# Notes on a three-helix minibinder against a HEAT repeat protein

## How the starting design sat

The target was a HEAT repeat domain-containing protein from a *Paracoccaceae* bacterium, and the binder was an 86-residue minibinder. Nothing here was tested at the bench: structures and outcomes alike were computed, with each effect judged by how a structure prediction model rated the interface.

Target sequence: MAKKSPINLKELERFYDLNHEKEDFPDNLLNQLPDDEFENANTWLLKRYLENDNRLPADIEIRILDLLPHLSGWEAKLHLLQILPYITVPKSRSSTIKEILLALIKENNKFIRAWAYNGLYHLQTCHPEYKTEMITLLNNAYSNEAPSIKARIRNILRDDEWLS

Starting design: GRRARTLRLIRYIRAMKRKLEEGRAMGPRLSQKARKRLDFDGQYMIAMGRAYLLAQAENGVPPSPELNEVARAIRELERALARLRA

Modelled complex:
């Protein structure tokens, strides 16, 4: 079928600029879910909010994590993967998030795979019991991935001195 | 397809307009918290409708009765929001 028209980013930027300082901005965004038509816009707005050094209450972070398995589009998934470093994955969600990320590192889309590896690294920072498993996984992936993903994995392993 | 997405969007915009009209009709009974939420939701739906309509034009989609109805529904929602804010 025909290409999906992108959402006009200037209108999203304008909406963000008018509303991001209002009380309950993330809560109100998460309540706006009539169908998958808006998931790209909603996740883009959440990403922009967090990239501007805003912090979220734990209950909102959990709602964002619970959104990930329900996203249908790759852009929305990518936005949430890029959000993960800004939020804490609680123990109650760690197993589910791990399973989702392990599936995403098998996707054909290299941007999805690259950020899913970042997500797995982030997960072990929240829950150190995953560290050995993630080290093994990232080392194996380093041997087998595309060059840009290899470079990302190498930077994760080197910069954190994970494999000394 | 595109036609079905456009018709769904019209329904969402018109449902939001009705919510704003119902909120305004409550007058003083509408709490400040409820008023702020309706304001946000109205702005959100206007922004989504505008972003959709502009993206169709940018991609060379020709005018259609459904796209014209999106534009009309957005203008009606904008007026309902303005009345809520008054």
């Amino acid at each position: 079928m025909a290409k999906k028209s992108p959402i006009n980013l200037k209108e999203l930027e304008r909406f963000y600029d008018l509303n991001h300082e209002k009380e309950d901005f993330p809560d109100n965004l998460l309540n706006q879910l009539p169908d998958d038509e808006f998931e790209n816009a909603n996740t883009w707005l959440l990403k922009r909010y967090l990239e501007n050094d805003n912090r979220l209450p734990a209950d909102i972070e959990i709602r964002i994590l619970d959104l990930l398995p329900h996203l249908s589009g790759w852009e929305a998934k990518l936005h949430l993967l890029q959000i993960l470093p800004y939020i804490t994955v609680p123990k109650s969600r760690s197993s589910t998030i791990k399973e989702i990320l392990l599936a995403l590192i098998k996707e054909n889309n290299k941007f999805i795979r690259a950020w899913a590896y970042n997500g797995l690294y982030h997960l072990q920072t929240c829950h150190p019991e995953y560290k050995t498993e993630m080290i093994t996984l990232l080392n194996n992936a380093y041997s087998n991935e595309a060059p840009s993903i290899k470079a990302r994995i190498r930077n994760i392993l080197r910069d954190d001195e994970w494999l000394s | 397809g595109r036609r079905a997405r456009t018709l769904r969007l019209i329904r969402y915009i018109r449902a939001m307009k009705r919510k704003l009209e119902e909120g305004r009709a409550m007058g003083p009974r509408l709490s400040q918290k409820a008023r702020k939420r309706l304001d946000f939701d109205g702005q959100y739906m206007i922004a989504m409708g505008r972003a959709y309509l502009l993206a169709q034009a940018e991609n060379g989609v020709p005018p259609s009765p459904e796209l014209n109805e999106v534009a009309r529904a957005i203008r009606e929602l904008e007026r309902a929001l303005a009345r809520l804010r008054a």

In the predicted complex, helix 2 of the binder carried most of the interface. Its Phe40 sat among the target's Phe15, Asn19, Phe25, Asn28 and Leu29, and its Tyr44 packed nearby and hydrogen-bonded to the target's Asn42. Farther along, binder Ala51, Leu54, Ala55 and Glu58 met the target's Ile7, Asn8 and Glu11. Helix 1 ran beside the target's Asp35, Glu37 and Phe38, using binder Arg5, Leu9 and Tyr12. Helix 3 contributed little.

Each variant below was compared with the template, the best design so far.

## Helix 2 over Phe15 and Glu11

The first variant carried Phe40Ile. The template's Phe40 packed against the target's Phe15, Asn19, Phe25, Asn28 and Leu29. The edit was computed to be unfavorable, and the template stayed. Ile40 still reached most of these residues, but it lost Leu29 and touched Lys22 instead. A likely reason is that a smaller, non-aromatic side chain filled this largely aromatic site less well.

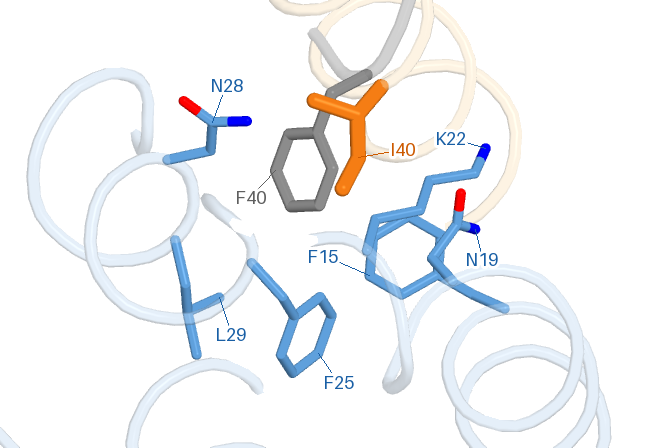
Phe40Ile, with the old side chain in gray, the new one in orange and target residues, including Phe15, Phe25 and Leu29, in blue. Only one of the repeated predictions is pictured each time, with dashes for its possible hydrogen bonds; the discussion ignores those that don't recur across predictions.

The next variant paired Ala47Ile with Leu54Glu. Ala47 had packed on the target's Phe15, and Leu54 on its Asn8 and Glu11. Computed binding went down by a large margin, so the template was kept. The model no longer placed the binder reliably, which leaves no new contacts to read. Putting Glu54 near the target's Glu11 probably brought like charges together, but the two edits were never separated.

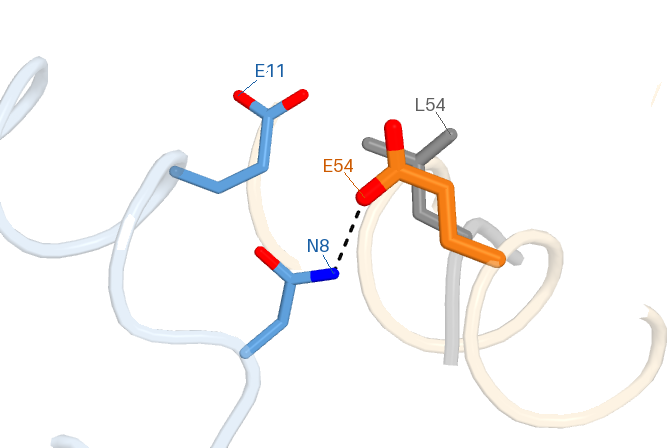
Leu54Glu, shown with the target's Asn8 and Glu11.

## Helix 1 beside Phe38

Leu9Trp changed a helix 1 residue that had packed on the target's Phe38. This variant scored about level with the template, which was retained. Trp9 kept Phe38 and added packing and a hydrogen bond to the target's Glu37. The extra contacts brought no computed gain, and the contacts alone do not say why.

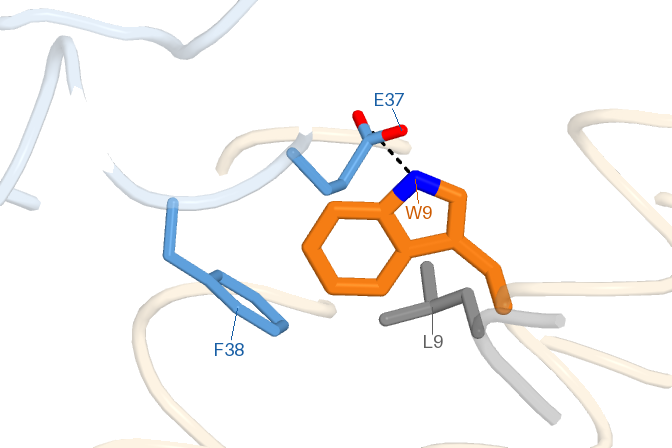
Leu9Trp, shown with the target's Glu37 and Phe38.

## Both helices around the N-terminal loop

The following variant combined Ala51Ser and Gln56Leu on helix 2. Ala51 had packed on the target's Ile7, Asn8 and Glu11, with a backbone-to-backbone hydrogen bond to Asn8; Gln56 had no steady target contact. The pair was computed to be favorable and became the new template. The Ser51 side chain now hydrogen-bonded to the backbone of Asn8, while Leu56 packed on the target's Pro6. A polar group by Asn8 and a greasy one by Pro6 both make chemical sense, but the gain belongs to the pair.

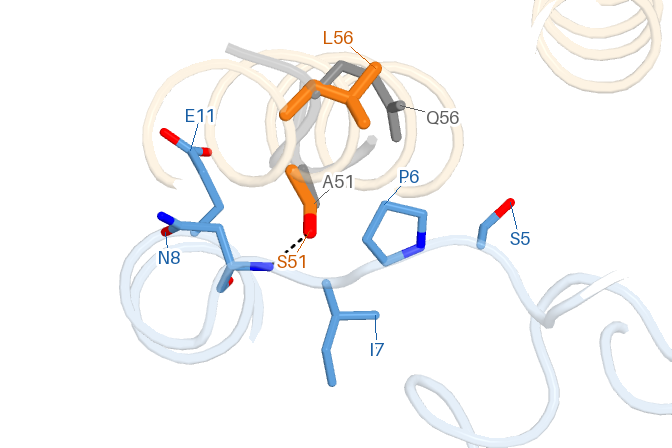
Ala51Ser and Gln56Leu, shown with the target's Pro6, Ile7, Asn8 and Glu11.

Arg5Glu reversed a charge on helix 1. In the template, Arg5 formed a salt bridge with the target's Glu37 and hydrogen-bonded to the backbone of its Lys3. Even so, the edit was computed to be neutral, and the template did not change. Glu5 made only marginal contact with the target's Lys3, Lys4, Ser5, Pro6 and Glu37. Perhaps the nearby lysines offset some of the lost attraction to Glu37, though such faint contacts prove little.

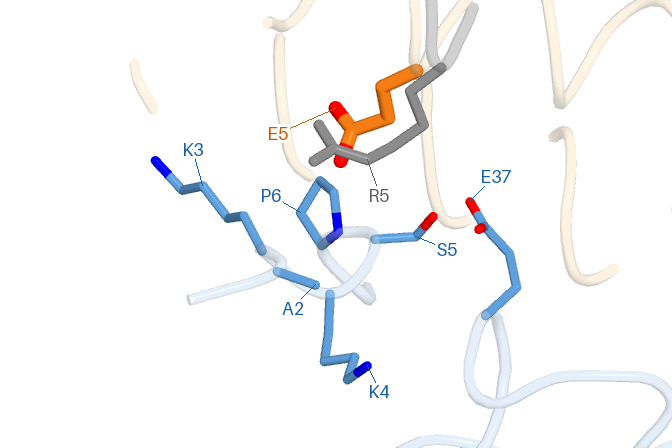
Arg5Glu, shown with the target's Lys3, Lys4, Pro6 and Glu37.

Ser51Thr then altered the residue whose side chain hydrogen-bonded to the backbone of the target's Asn8. The variant scored below the template and was set aside. Thr51 kept that hydrogen bond and even packed on the target's Ile7, Asn8 and Glu11, while binder Arg37 lost its packing on the target's Asn31. The local contacts do not explain the drop; one possibility is that threonine, branched close to the backbone, suits a helix less well than serine.

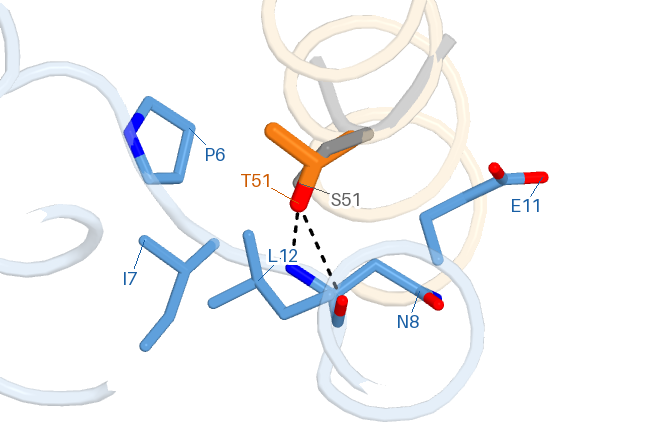
Ser51Thr, shown with the target's Ile7, Asn8 and Glu11.

Ala55Val enlarged a small residue that packed on the target's Pro6 and Ile7. Computed binding held steady, and the template was carried on. Val55 added contact with the target's Asn8, but binder Leu56 lost its packing on Pro6. The gain and the loss may simply have balanced.

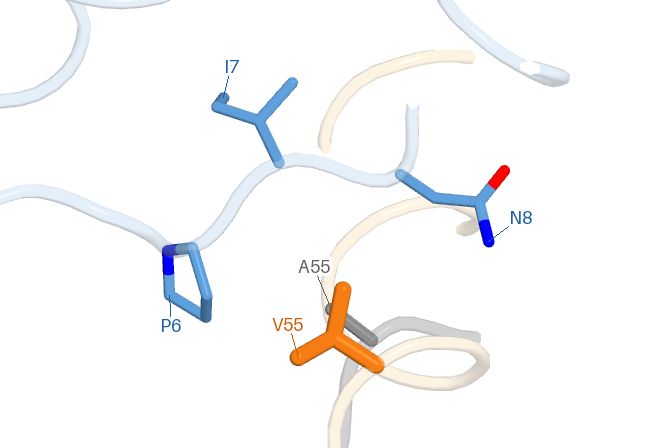
Ala55Val, shown with the target's Pro6, Ile7 and Asn8.

Glu58Gln replaced an acid that hydrogen-bonded to the target's Asn8. No real difference was computed, so the template stood. Gln58 made the same hydrogen bond, which suggests that polarity, rather than negative charge, was enough here.

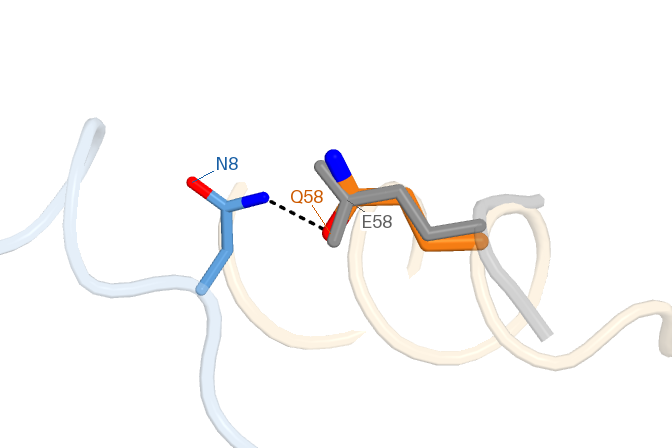
Glu58Gln, shown with the target's Asn8.

Ser51Lys returned to the serine facing the target's Asn8. Again the result was about even, and the edit was not adopted. Lys51 hydrogen-bonded to Asn8 and packed on the target's Asn8, Glu11 and Leu12, but contacts elsewhere shifted: binder Tyr52 and Ala55 both let go of Pro6. A positive charge near Glu11 was plausible chemistry, perhaps offset by those losses.

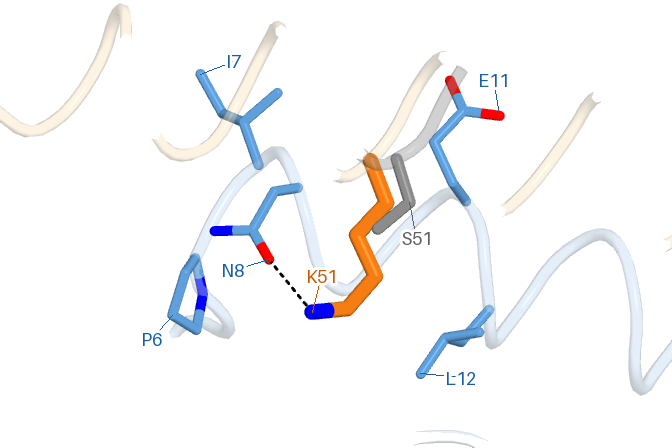
Ser51Lys, shown with the target's Pro6, Asn8, Glu11 and Leu12.

## Helix 1 along Asp35 and Glu37

Tyr12Lys swapped an aromatic side chain for a charged one. In the template, Tyr12 packed on the target's Phe38. The variant scored above the template and replaced it. Lys12 gave up Phe38 and formed a salt bridge with the target's Asp35. The likely reason is charge: a basic side chain suits this acidic edge.

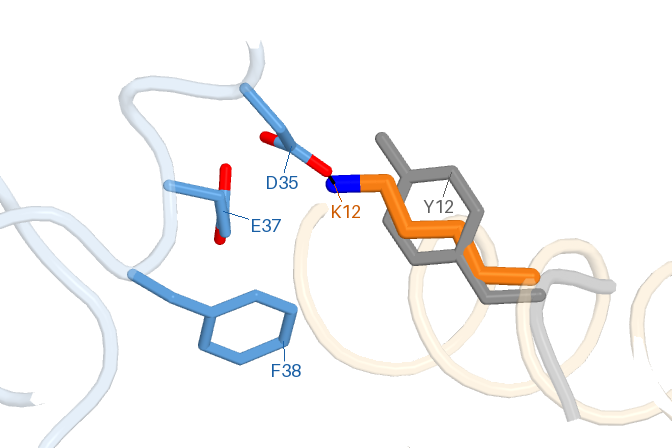
Tyr12Lys, shown with the target's Asp35, Glu37 and Phe38.

Arg8Tyr ran the other way, removing a positive charge that formed a salt bridge with the target's Glu37. It was computed to be neither better nor worse, leaving the template in place. Tyr8 packed on Glu37 and hydrogen-bonded to Asp35. These polar and packing contacts may have made up for the lost salt bridge.

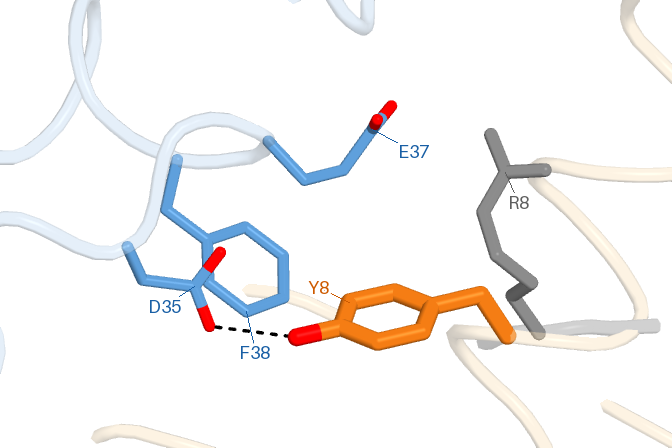
Arg8Tyr, shown with the target's Asp35, Glu37 and Phe38.

## From Lys22 to Pro6

The next variant joined Gln43Arg and Glu58Ala on helix 2. Gln43 had packed on the target's Phe15 and hydrogen-bonded to its Asn19; Glu58 had hydrogen-bonded to Asn8. Together they left computed binding essentially unchanged, and neither was carried forward. Arg43 kept the bond to Asn19 but traded Phe15 for Lys22, a residue of like charge, while Ala58 had no steady contact. Binder Tyr44 also picked up the target's Leu29, which might have offset part of the loss.

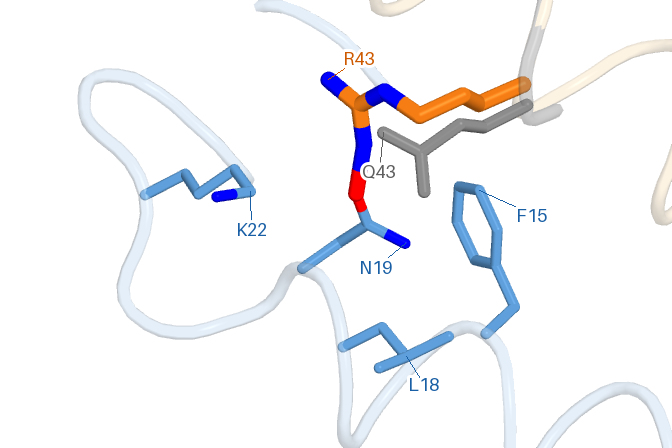
Gln43Arg, shown with the target's Phe15, Asn19 and Lys22.

Lys12Leu and Ala47Lys were then tried together. Lys12 held the salt bridge with the target's Asp35, and Ala47 packed on its Phe15. This variant scored far below the template and was dropped. The model gave no dependable placement, so there were no new contacts to compare. Losing the charge opposite Asp35 probably hurt, but the long, charged Lys47 beside Phe15 may have done as much.

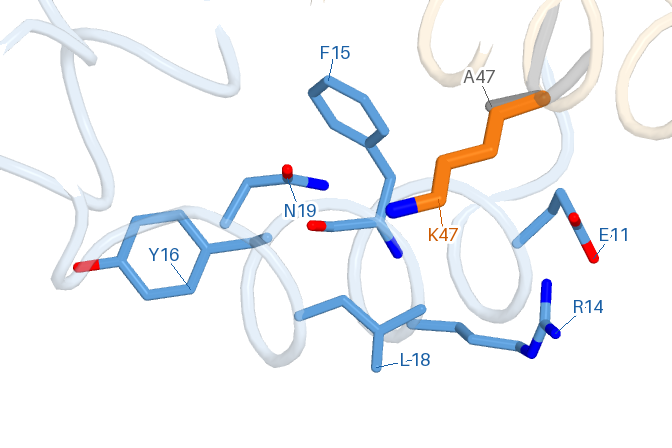
Ala47Lys, laid onto the earlier design's pose, with the target's Glu11, Arg14, Phe15 and Asn19.

Leu56Val trimmed a residue that packed on the target's Pro6. The edit was computed to be neutral, and the template kept its leucine. Val56 hardly reached Pro6, as expected of a shorter side chain, so this one contact seems to have mattered little by itself.

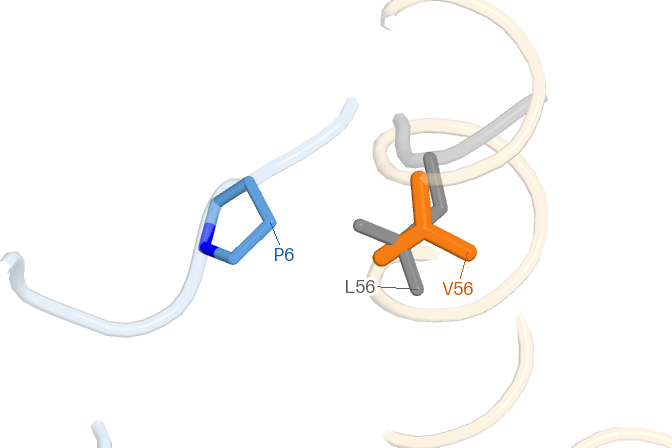
Leu56Val, shown with the target's Pro6.

## Helix 2 from Glu37 to Asn42

Met48Tyr changed a residue that packed on the target's Phe38 and Ala41. Computed binding went up, and this variant became the template. Tyr48 kept both contacts, packed on the target's Glu37, and hydrogen-bonded to that residue's side chain and backbone. The salt bridge from binder Arg8 to Glu37 disappeared, yet the balance was favorable. Tyrosine probably fits because it offers a ring for Phe38 and a polar hydroxyl for Glu37.

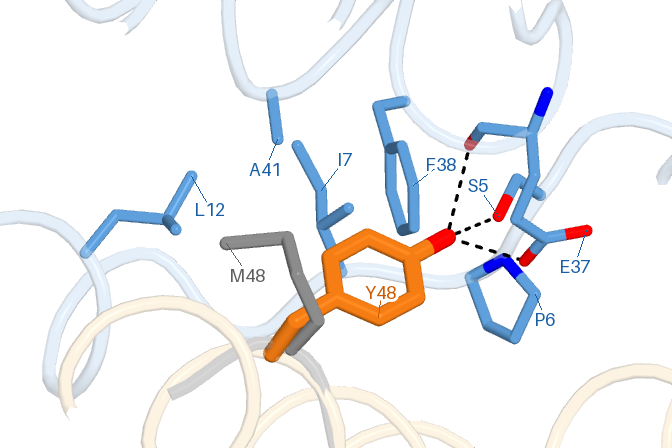
Met48Tyr, shown with the target's Glu37, Phe38 and Ala41.

Arg50Gln came with Ala55Pro. Arg50 packed on the target's Glu11 but lay close to its Arg14, a like charge; Ala55 packed on Pro6 and Ile7. The pair was computed to be unfavorable, and the template held. Gln50 still packed on Glu11, and Pro55 exchanged Pro6 for Asn8. Nearby, Glu58 lost its hydrogen bond to Asn8, and Ser51 now bonded to Asn8 through its backbone instead of its side chain. Proline commonly disturbs a helix, which could account for these shifts, though the edits were not tested apart.

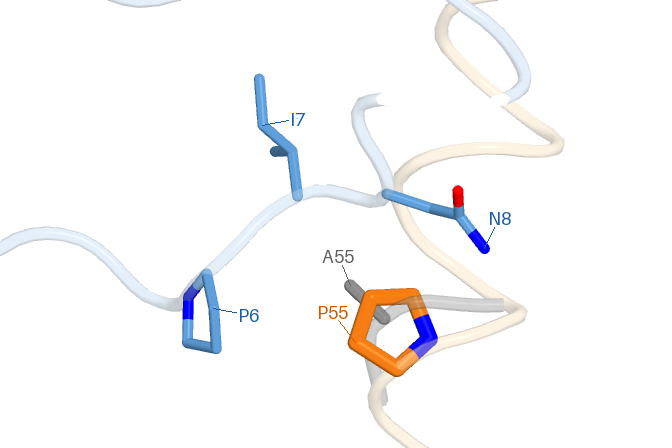
Ala55Pro, shown with the target's Pro6, Ile7 and Asn8.

Tyr44Leu altered a residue that packed on the target's Phe15, Gln32, Phe38 and Asn42 and hydrogen-bonded to Asn42. Computed binding fell sharply, and the edit was rejected. Leu44 kept only Phe15. Binder Arg5 also lost its packing on Glu37, and Tyr48 its hydrogen bond to that side chain. Leucine has neither the aromatic ring nor the hydroxyl, the likeliest reason for the loss.

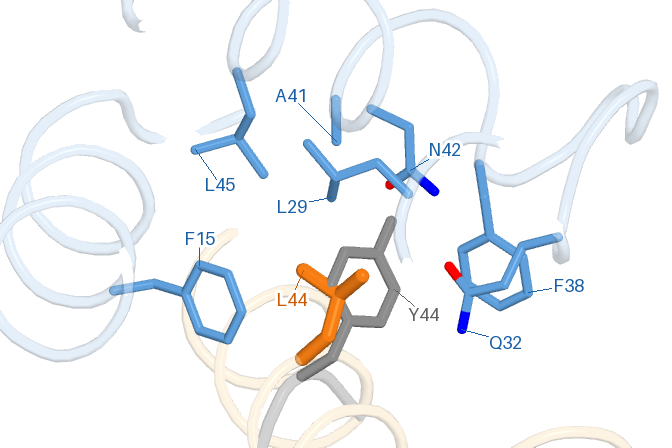
Tyr44Leu, shown with the target's Phe15, Gln32, Phe38 and Asn42.

## The finished design

The best design overall was the template carrying Ala51Ser, Gln56Leu, Tyr12Lys and Met48Tyr. It was computed to be far better than the starting design, with a confidently predicted interface.

Final design: GRRARTLRLIRKIRAMKRKLEEGRAMGPRLSQKARKRLDFDGQYMIAYGRSYLLALAENGVPPSPELNEVARAIRELERALARLRA

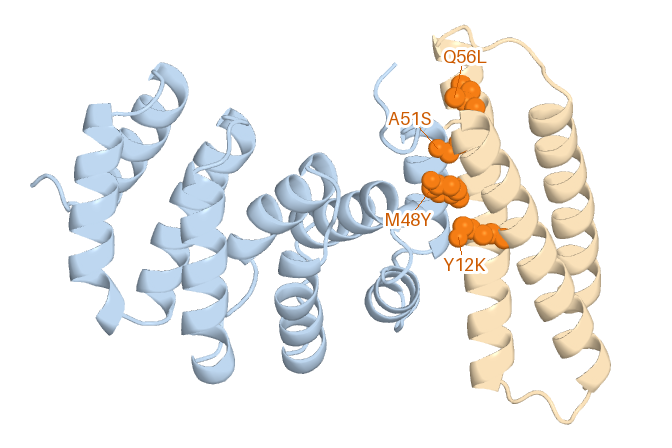
The whole final complex, with the target in pale blue, the binder in pale orange and the side chains that differ from the start as orange spheres.

## What this target wants from a binder

The predictions favor a helix 2 with aromatic residues at its center. Binder position 40 should stay phenylalanine, facing the target's Phe15, Phe25 and Leu29, since isoleucine scored lower. Position 44 should stay tyrosine, which combines packing with a hydrogen bond to Asn42. Tyrosine is also favored at 48, where it meets Glu37 and Phe38.

On helix 1, the predictions favor lysine at 12, opposite the target's Asp35. Positions 5, 8 and 9 were more tolerant: the single edits tried there changed little.

Near the target's Asn8, serine is a sound choice at 51; lysine was about equal and threonine worse. Serine's own share of the original gain is unknown, because it arrived with Leu56, and Val56 later did about as well as that leucine. At 58, glutamine matched glutamate, and even alanine, paired with Gln43Arg, brought no computed loss.

Some cautions rest on paired edits and remain tentative. It seems wise to keep position 47 small beside Phe15, to avoid an acid at 54 near Glu11, and to keep proline out of position 55, where alanine and valine scored alike.